Client: My target is a TfoX/Sxy family regulator of competence genes from Cocleimonas: MSVSAEYLAYIQDLLCDVPDVSVKAFFGGKSLRSRYRVSPEGEYQEQLEEIQFAMIIDDVLYFVVDDQSRPKYETLGMTPFEYEKKTGTVKVRKFYTAPESCFEDQDVMHEWAKEALQAASRSQ

My starting design is a 68-residue minibinder: QPRWQQLLEEAEELAEELVANGEADAVKELYYHMWDVFNAIEEEGDSADLNEVYARLEESIERLERLQ

What is the site like?

Consultant: It centers on the target's F26 and F27 loop, beside strand residues M55, Y83, V92 and F95, with lysines around the edge. Binder helix 1 lies against the loop, while helix 2 supplies the aromatics Y31, W35 and F38. All structures and binding changes here are computed, not measured.

Client: What does E12N+Y54N do to the binder?

Consultant: It is predicted to stabilize the complex, and becomes the parent sequence. On helix 1, N12 keeps glutamate's contacts with target A25 and F26 and its hydrogen bond to the F27 backbone. Nearby, binder E9 gains salt bridges to target K24 and R33, and E16 to K30. A shorter, neutral residue may seat the helix better. Position 54 on helix 3 makes no lasting contact, but its contribution cannot be separated.

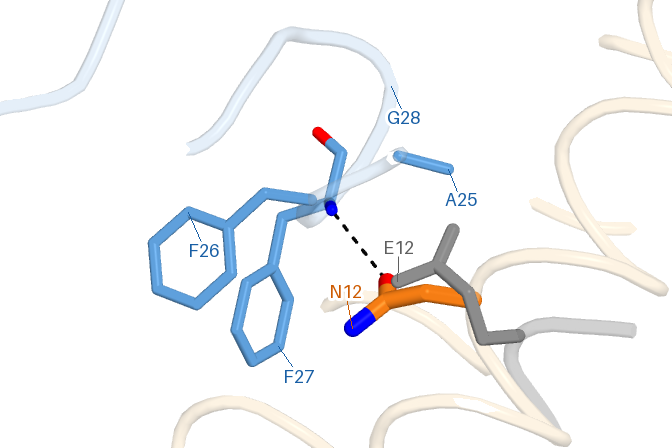
E12N beside target A25 to G28, with the old side chain gray, the new one orange and target residues blue. Dashes in these pictures mark polar contacts in a single prediction; the text goes by what most predictions agree on, which may be fewer bonds.

Client: What about E9M+E16R+F38M+E42P?

Consultant: Strong destabilization is predicted. No reliable bound arrangement emerges, so the reasons are inferred. Three acids that pair with basic target residues disappear, as does the ring against target F26, F27, K94 and F95. Proline may also distort helix 2.

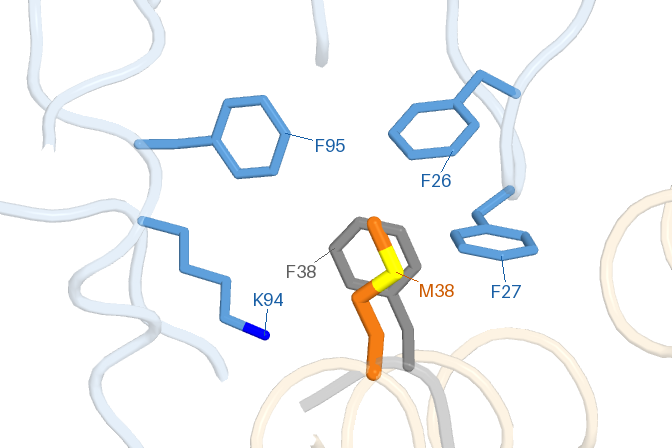
F38M beside target F26, F27, K94 and F95.

Client: And N12K+Y31A?

Consultant: This candidate is predicted to destabilize the complex greatly, and its placement is uncertain. In the parent sequence, N12 and Y31 hydrogen-bond to the backbone of target F27 and G28, respectively. Alanine cannot reach that far, and lysine brings positive charge toward an already basic surface.

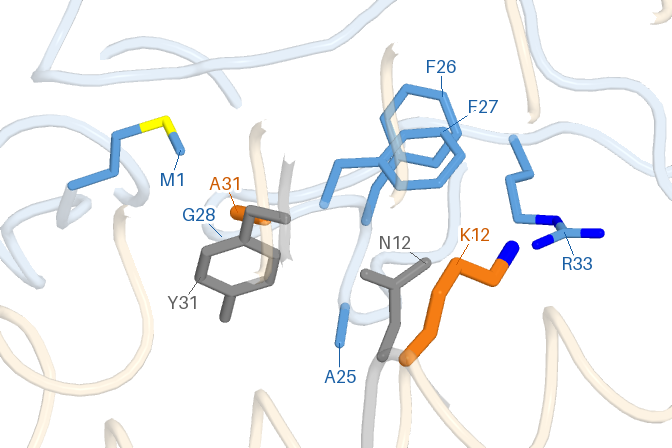
N12K+Y31A around target A25 to G28.

Client: How does E9Y+W35Y fare?

Consultant: It is predicted to be strongly destabilizing. Y9 forfeits the salt bridges to target K24 and R33. Y35 gains hydrogen bonds to the target loop's backbone but loses tryptophan's contacts with M55, V92 and F95, suggesting that the smaller ring covers this hydrophobic patch poorly.

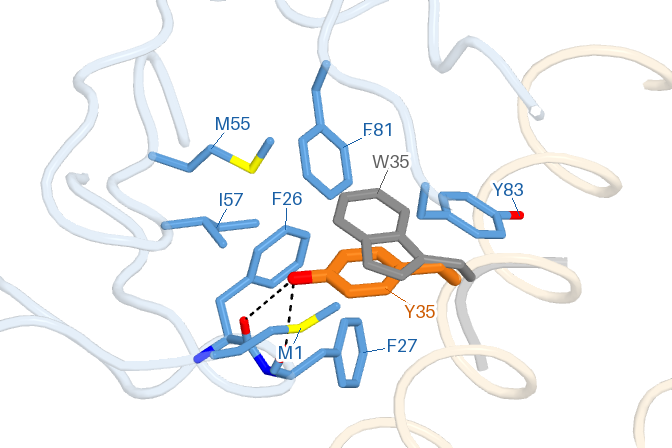
W35Y among target F26, F27, M55, F81 and Y83.

Client: What happens with N12W+W35L?

Consultant: The prediction is a much less stable complex, with no dependable binding geometry. Tryptophan may crowd the target loop at binder position 12, while leucine probably cannot span the patch that W35 covers.

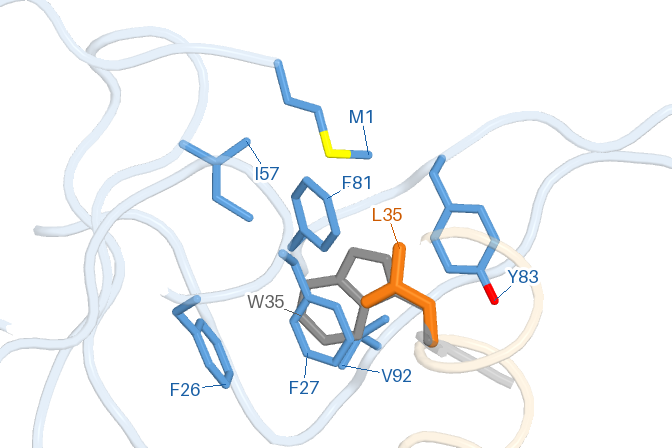
W35L among target F27, F81, Y83 and V92.

Client: And E9S+Y31F?

Consultant: That pair is predicted to destabilize the complex. S9 only grazes target K24 and forms no salt bridge. F31 still rests against target F27 and G28, but without the hydroxyl it cannot bond to the G28 backbone. Either loss could matter.

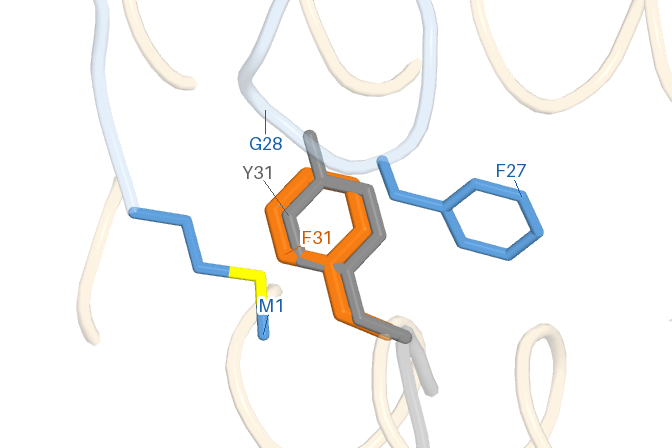
Y31F beside target M1, F27 and G28.

Client: What of E13F+D36W?

Consultant: A large loss of stability is predicted. D36 on helix 2 hydrogen-bonds to target Y83 and pairs with K85, whereas tryptophan merely brushes both. F13 finds no lasting partner, and binder E9 loses its salt bridges, so the added bulk seems to offer little in return.

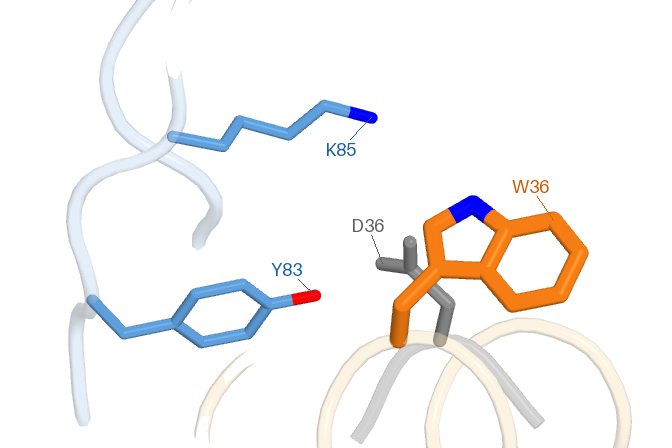
D36W beside target Y83 and K85.

Client: How about E16Q+D36S?

Consultant: These substitutions are predicted to destabilize the complex severely. Q16 still touches target A25, and S36 still bonds to Y83, but the salt bridges to K30 and K85 vanish, along with those of binder E9. That points to charge pairing, without singling out either position.

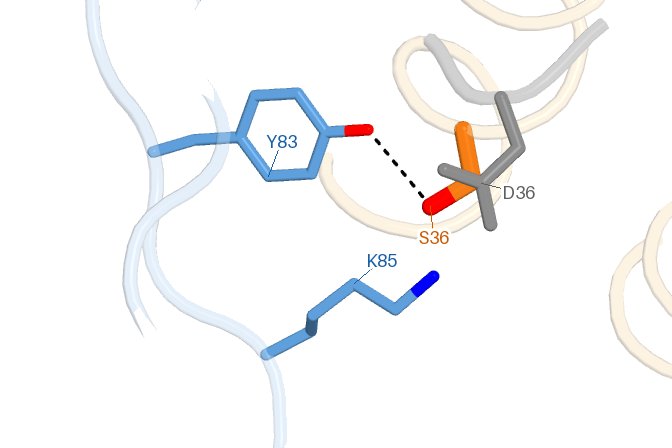
D36S beside target Y83 and K85.

Client: And E9D+E42V?

Consultant: This candidate is predicted to stabilize the complex, and both substitutions enter the parent sequence. The shorter D9 still pairs with target K24 and R33. V42 on helix 2 gives up the salt bridge to target K94 but stays against it. These contacts do not readily explain the gain.

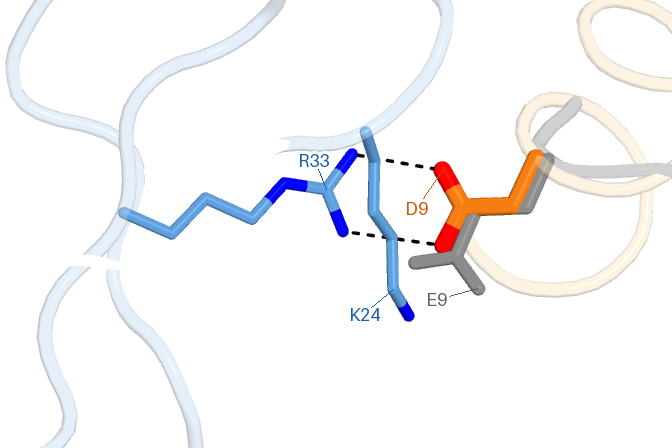
E9D beside target K24 and R33.

Client: What does Q5E+A20K do?

Consultant: Predicted stability is essentially unchanged, so the parent sequence stays. Both positions are on helix 1: Q5 only skims target R33, and neither E5 nor K20 holds a contact.

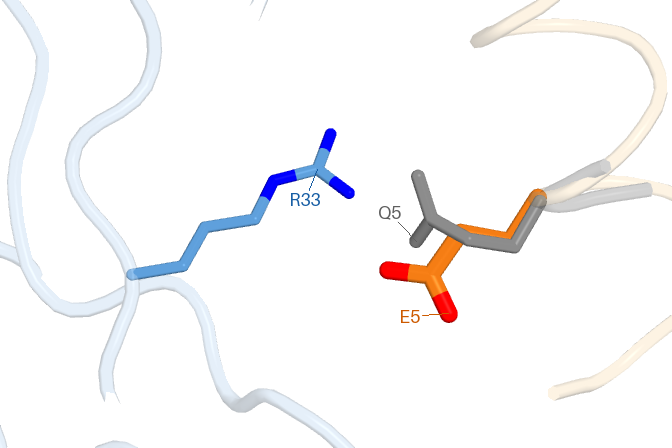
Q5E near target R33.

Client: And E16Y+Y31F?

Consultant: The complex is predicted to be strongly destabilized. Y16 retains contact with target A25, and F31 with F27 and G28, but the K30 salt bridge and G28 hydrogen bond are gone. Packing alone seems insufficient at one or both positions.

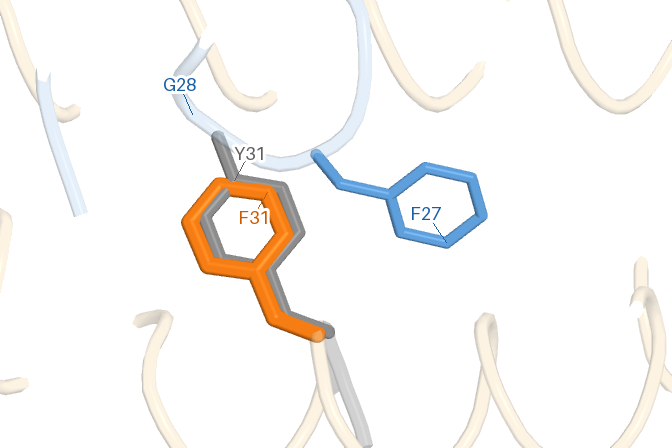
Y31F beside target F27 and G28.

Client: What about Q1E+D9A+N12F+Y31W?

Consultant: Together they are predicted to destabilize the complex greatly. F12 and W31 both touch target F27, yet neither reproduces the hydrogen bonds to the loop backbone. A9 loses the pairing with target K24 and R33, and residue 1 loses its backbone bond to target E49.

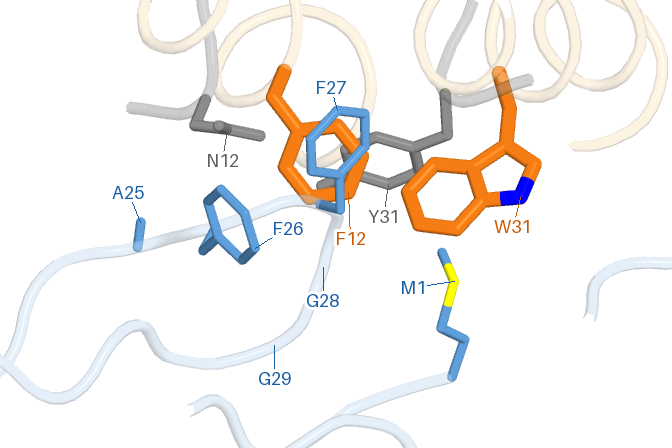
N12F+Y31W around target M1, F26, F27 and G28.

Client: How does D9M+M34L compare?

Consultant: It is predicted to leave the complex far less stable. M9 lies against target K24 but cannot form salt bridges, while L34 on helix 2 touches target F27 as methionine does. The lost charge is the more visible cause, though leucine's branched shape may contribute.

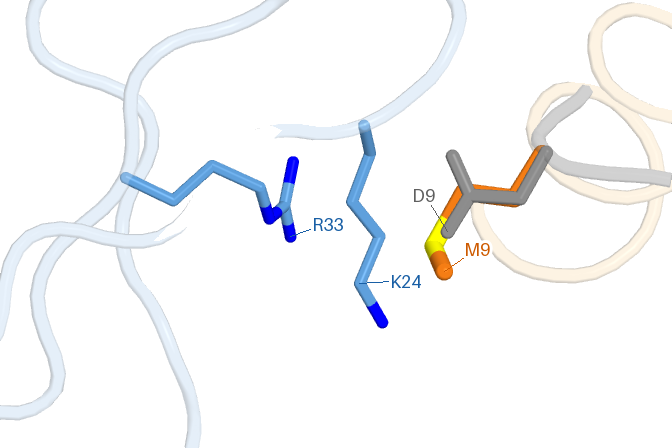
D9M beside target K24 and R33.

Client: And D9W+N12T?

Consultant: Marked destabilization is predicted. Neither new residue keeps a target contact, and the bonds from binder E16 to K30 and Y31 to G28 also disappear. Helix 1 appears to lose much of its hold.

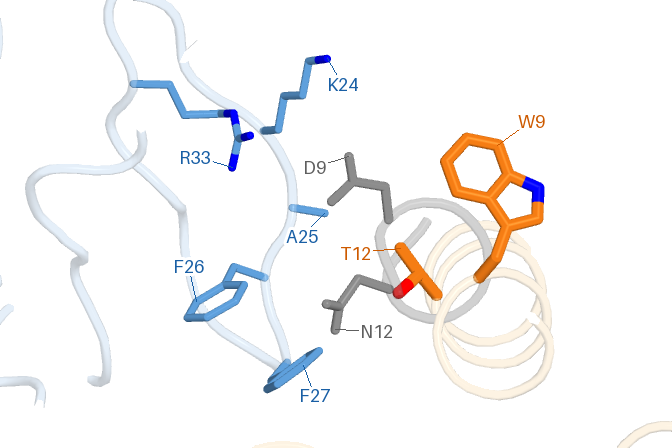
D9W+N12T near target K24, F26, F27 and R33.

Client: What happens with Q1R+L30I+Y32V+F38Y?

Consultant: This set is predicted to stabilize the complex, giving a new parent sequence. Y38 preserves the ring's contacts with target F26, F27, K94 and F95 and adds a hydrogen bond to K94. V32 still meets target Y83, I30 stays off the interface, and R1 lies against target E49, though near the like-charged R33. Binder D9 loses K24, and W35 loses I57. The new hydrogen bond is a plausible benefit, but no substitution is isolated.

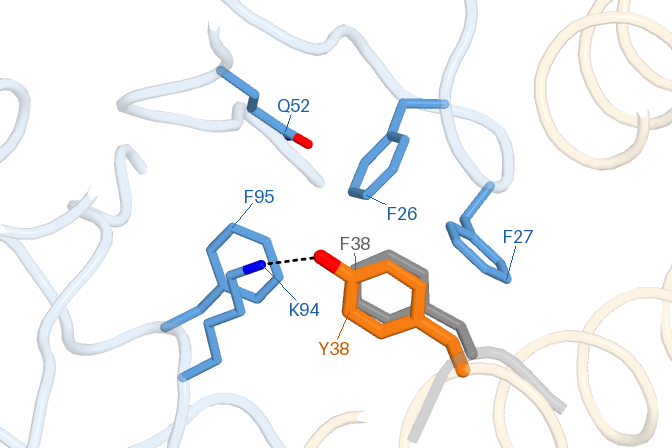
F38Y among target F26, F27, Q52, K94 and F95.

Client: And R1Q+N12E+Y31M+N39D?

Consultant: A large destabilization is predicted. E12 keeps the bond to target F27, but M31 loses the one to G28. On helix 2, N39 donates a hydrogen bond to the target's K91 backbone, which aspartate's side chain cannot do. Q1 has no lasting contact, and binder D9 switches from R33 to K24.

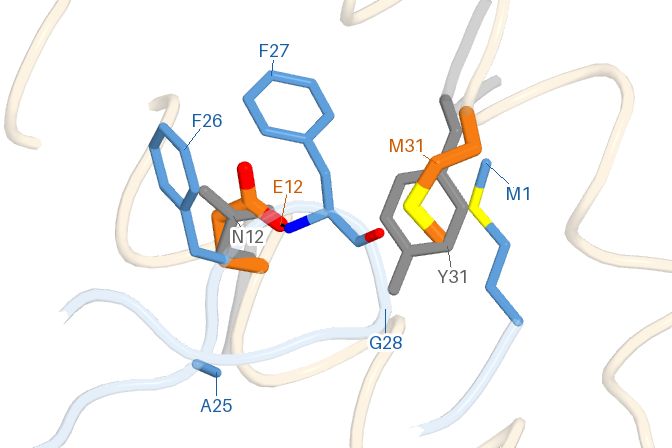
N12E+Y31M around target A25 to G28.

Client: What of N12I+E16S+Y31R+V42R?

Consultant: This candidate is predicted to destabilize the complex sharply. I12 and R31 touch the target loop without bonding to its backbone, and S16 loses the salt bridge to target K30. R42 still contacts target K94, but may add repulsion.

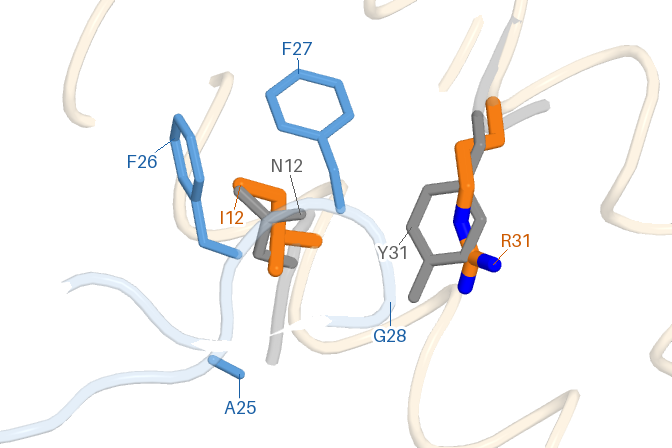
N12I+Y31R around target A25 to G28.

Client: How about R1Q+D9E?

Consultant: No appreciable change in stability is predicted, and the parent sequence is kept. Q1 bonds through its backbone to target E49, and E9 reaches both K24 and R33. Either acid seems workable at binder position 9.

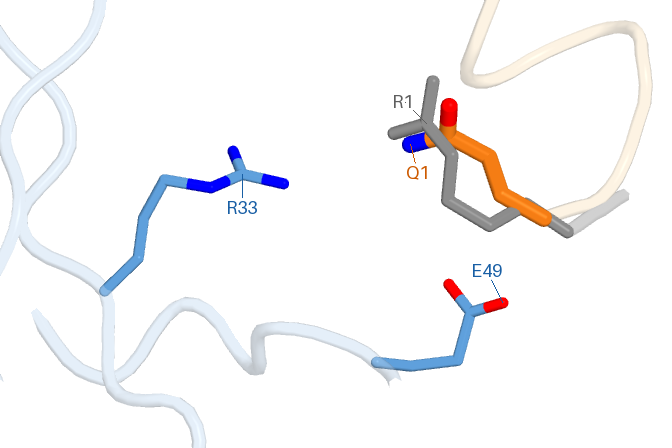
R1Q near target R33 and E49.

Client: And E16Q+E43I?

Consultant: The complex is predicted to be about as stable as before, so neither is adopted. Q16 replaces the salt bridge to target K30 with a hydrogen bond, binder D9 regains K24, and I43 makes no lasting contact. This hints that D36S drives the loss with E16Q+D36S, although the parent sequences differ.

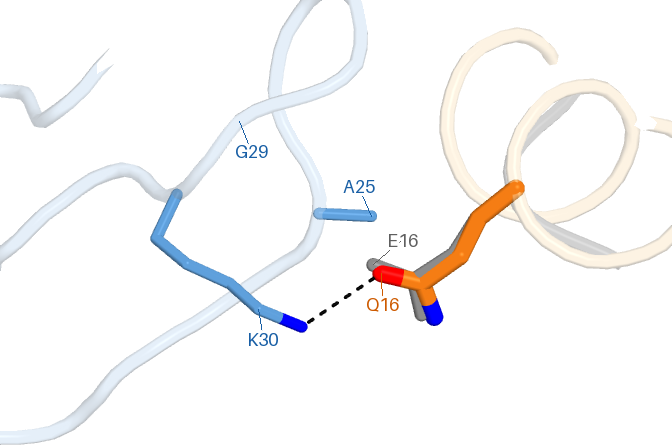
E16Q beside target A25, G29 and K30.

Client: Which design comes out best overall?

Consultant: It carries Q1R+E9D+E12N+L30I+Y32V+F38Y+E42V+Y54N, and is predicted to form a far more stable complex than the starting design, with a confidently modelled interface: RPRWQQLLDEANELAEELVANGEADAVKEIYVHMWDVYNAIVEEGDSADLNEVNARLEESIERLERLQ

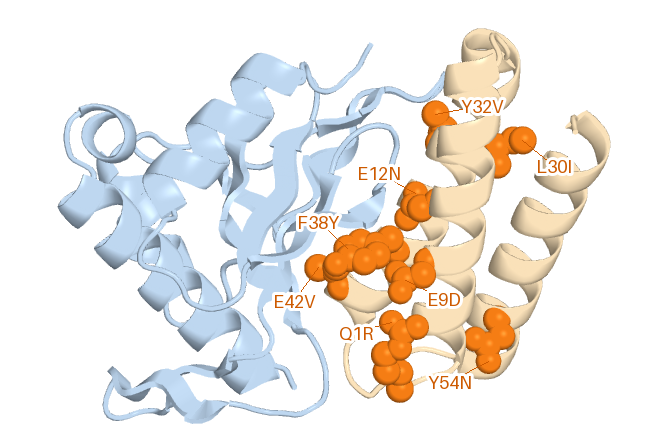
The final complex, with the target pale blue, the binder pale orange and side chains that differ from the start as orange spheres.

Client: So what does this target want from a binder?

Consultant: The predictions favor an aromatic center on helix 2, with W35 across the hydrophobic patch and Y38 against target F26, F27, K94 and F95. They also favor side chains that hydrogen-bond to the target backbone: N12 to F27, Y31 to G28 and N39 to K91. Around the edge, they favor an acid at binder position 9 facing K24 and R33, D36 facing Y83 and K85, and glutamate or possibly glutamine at 16 facing K30. Valine suffices at 42.

Because the substitutions come in groups, these preferences are inferences. The candidates with poor predictions suggest avoiding a smaller residue at 35, a bulky or nonpolar one at 12, any loss of the Y31 hydroxyl, and removal of the negative charge at 9 or 36.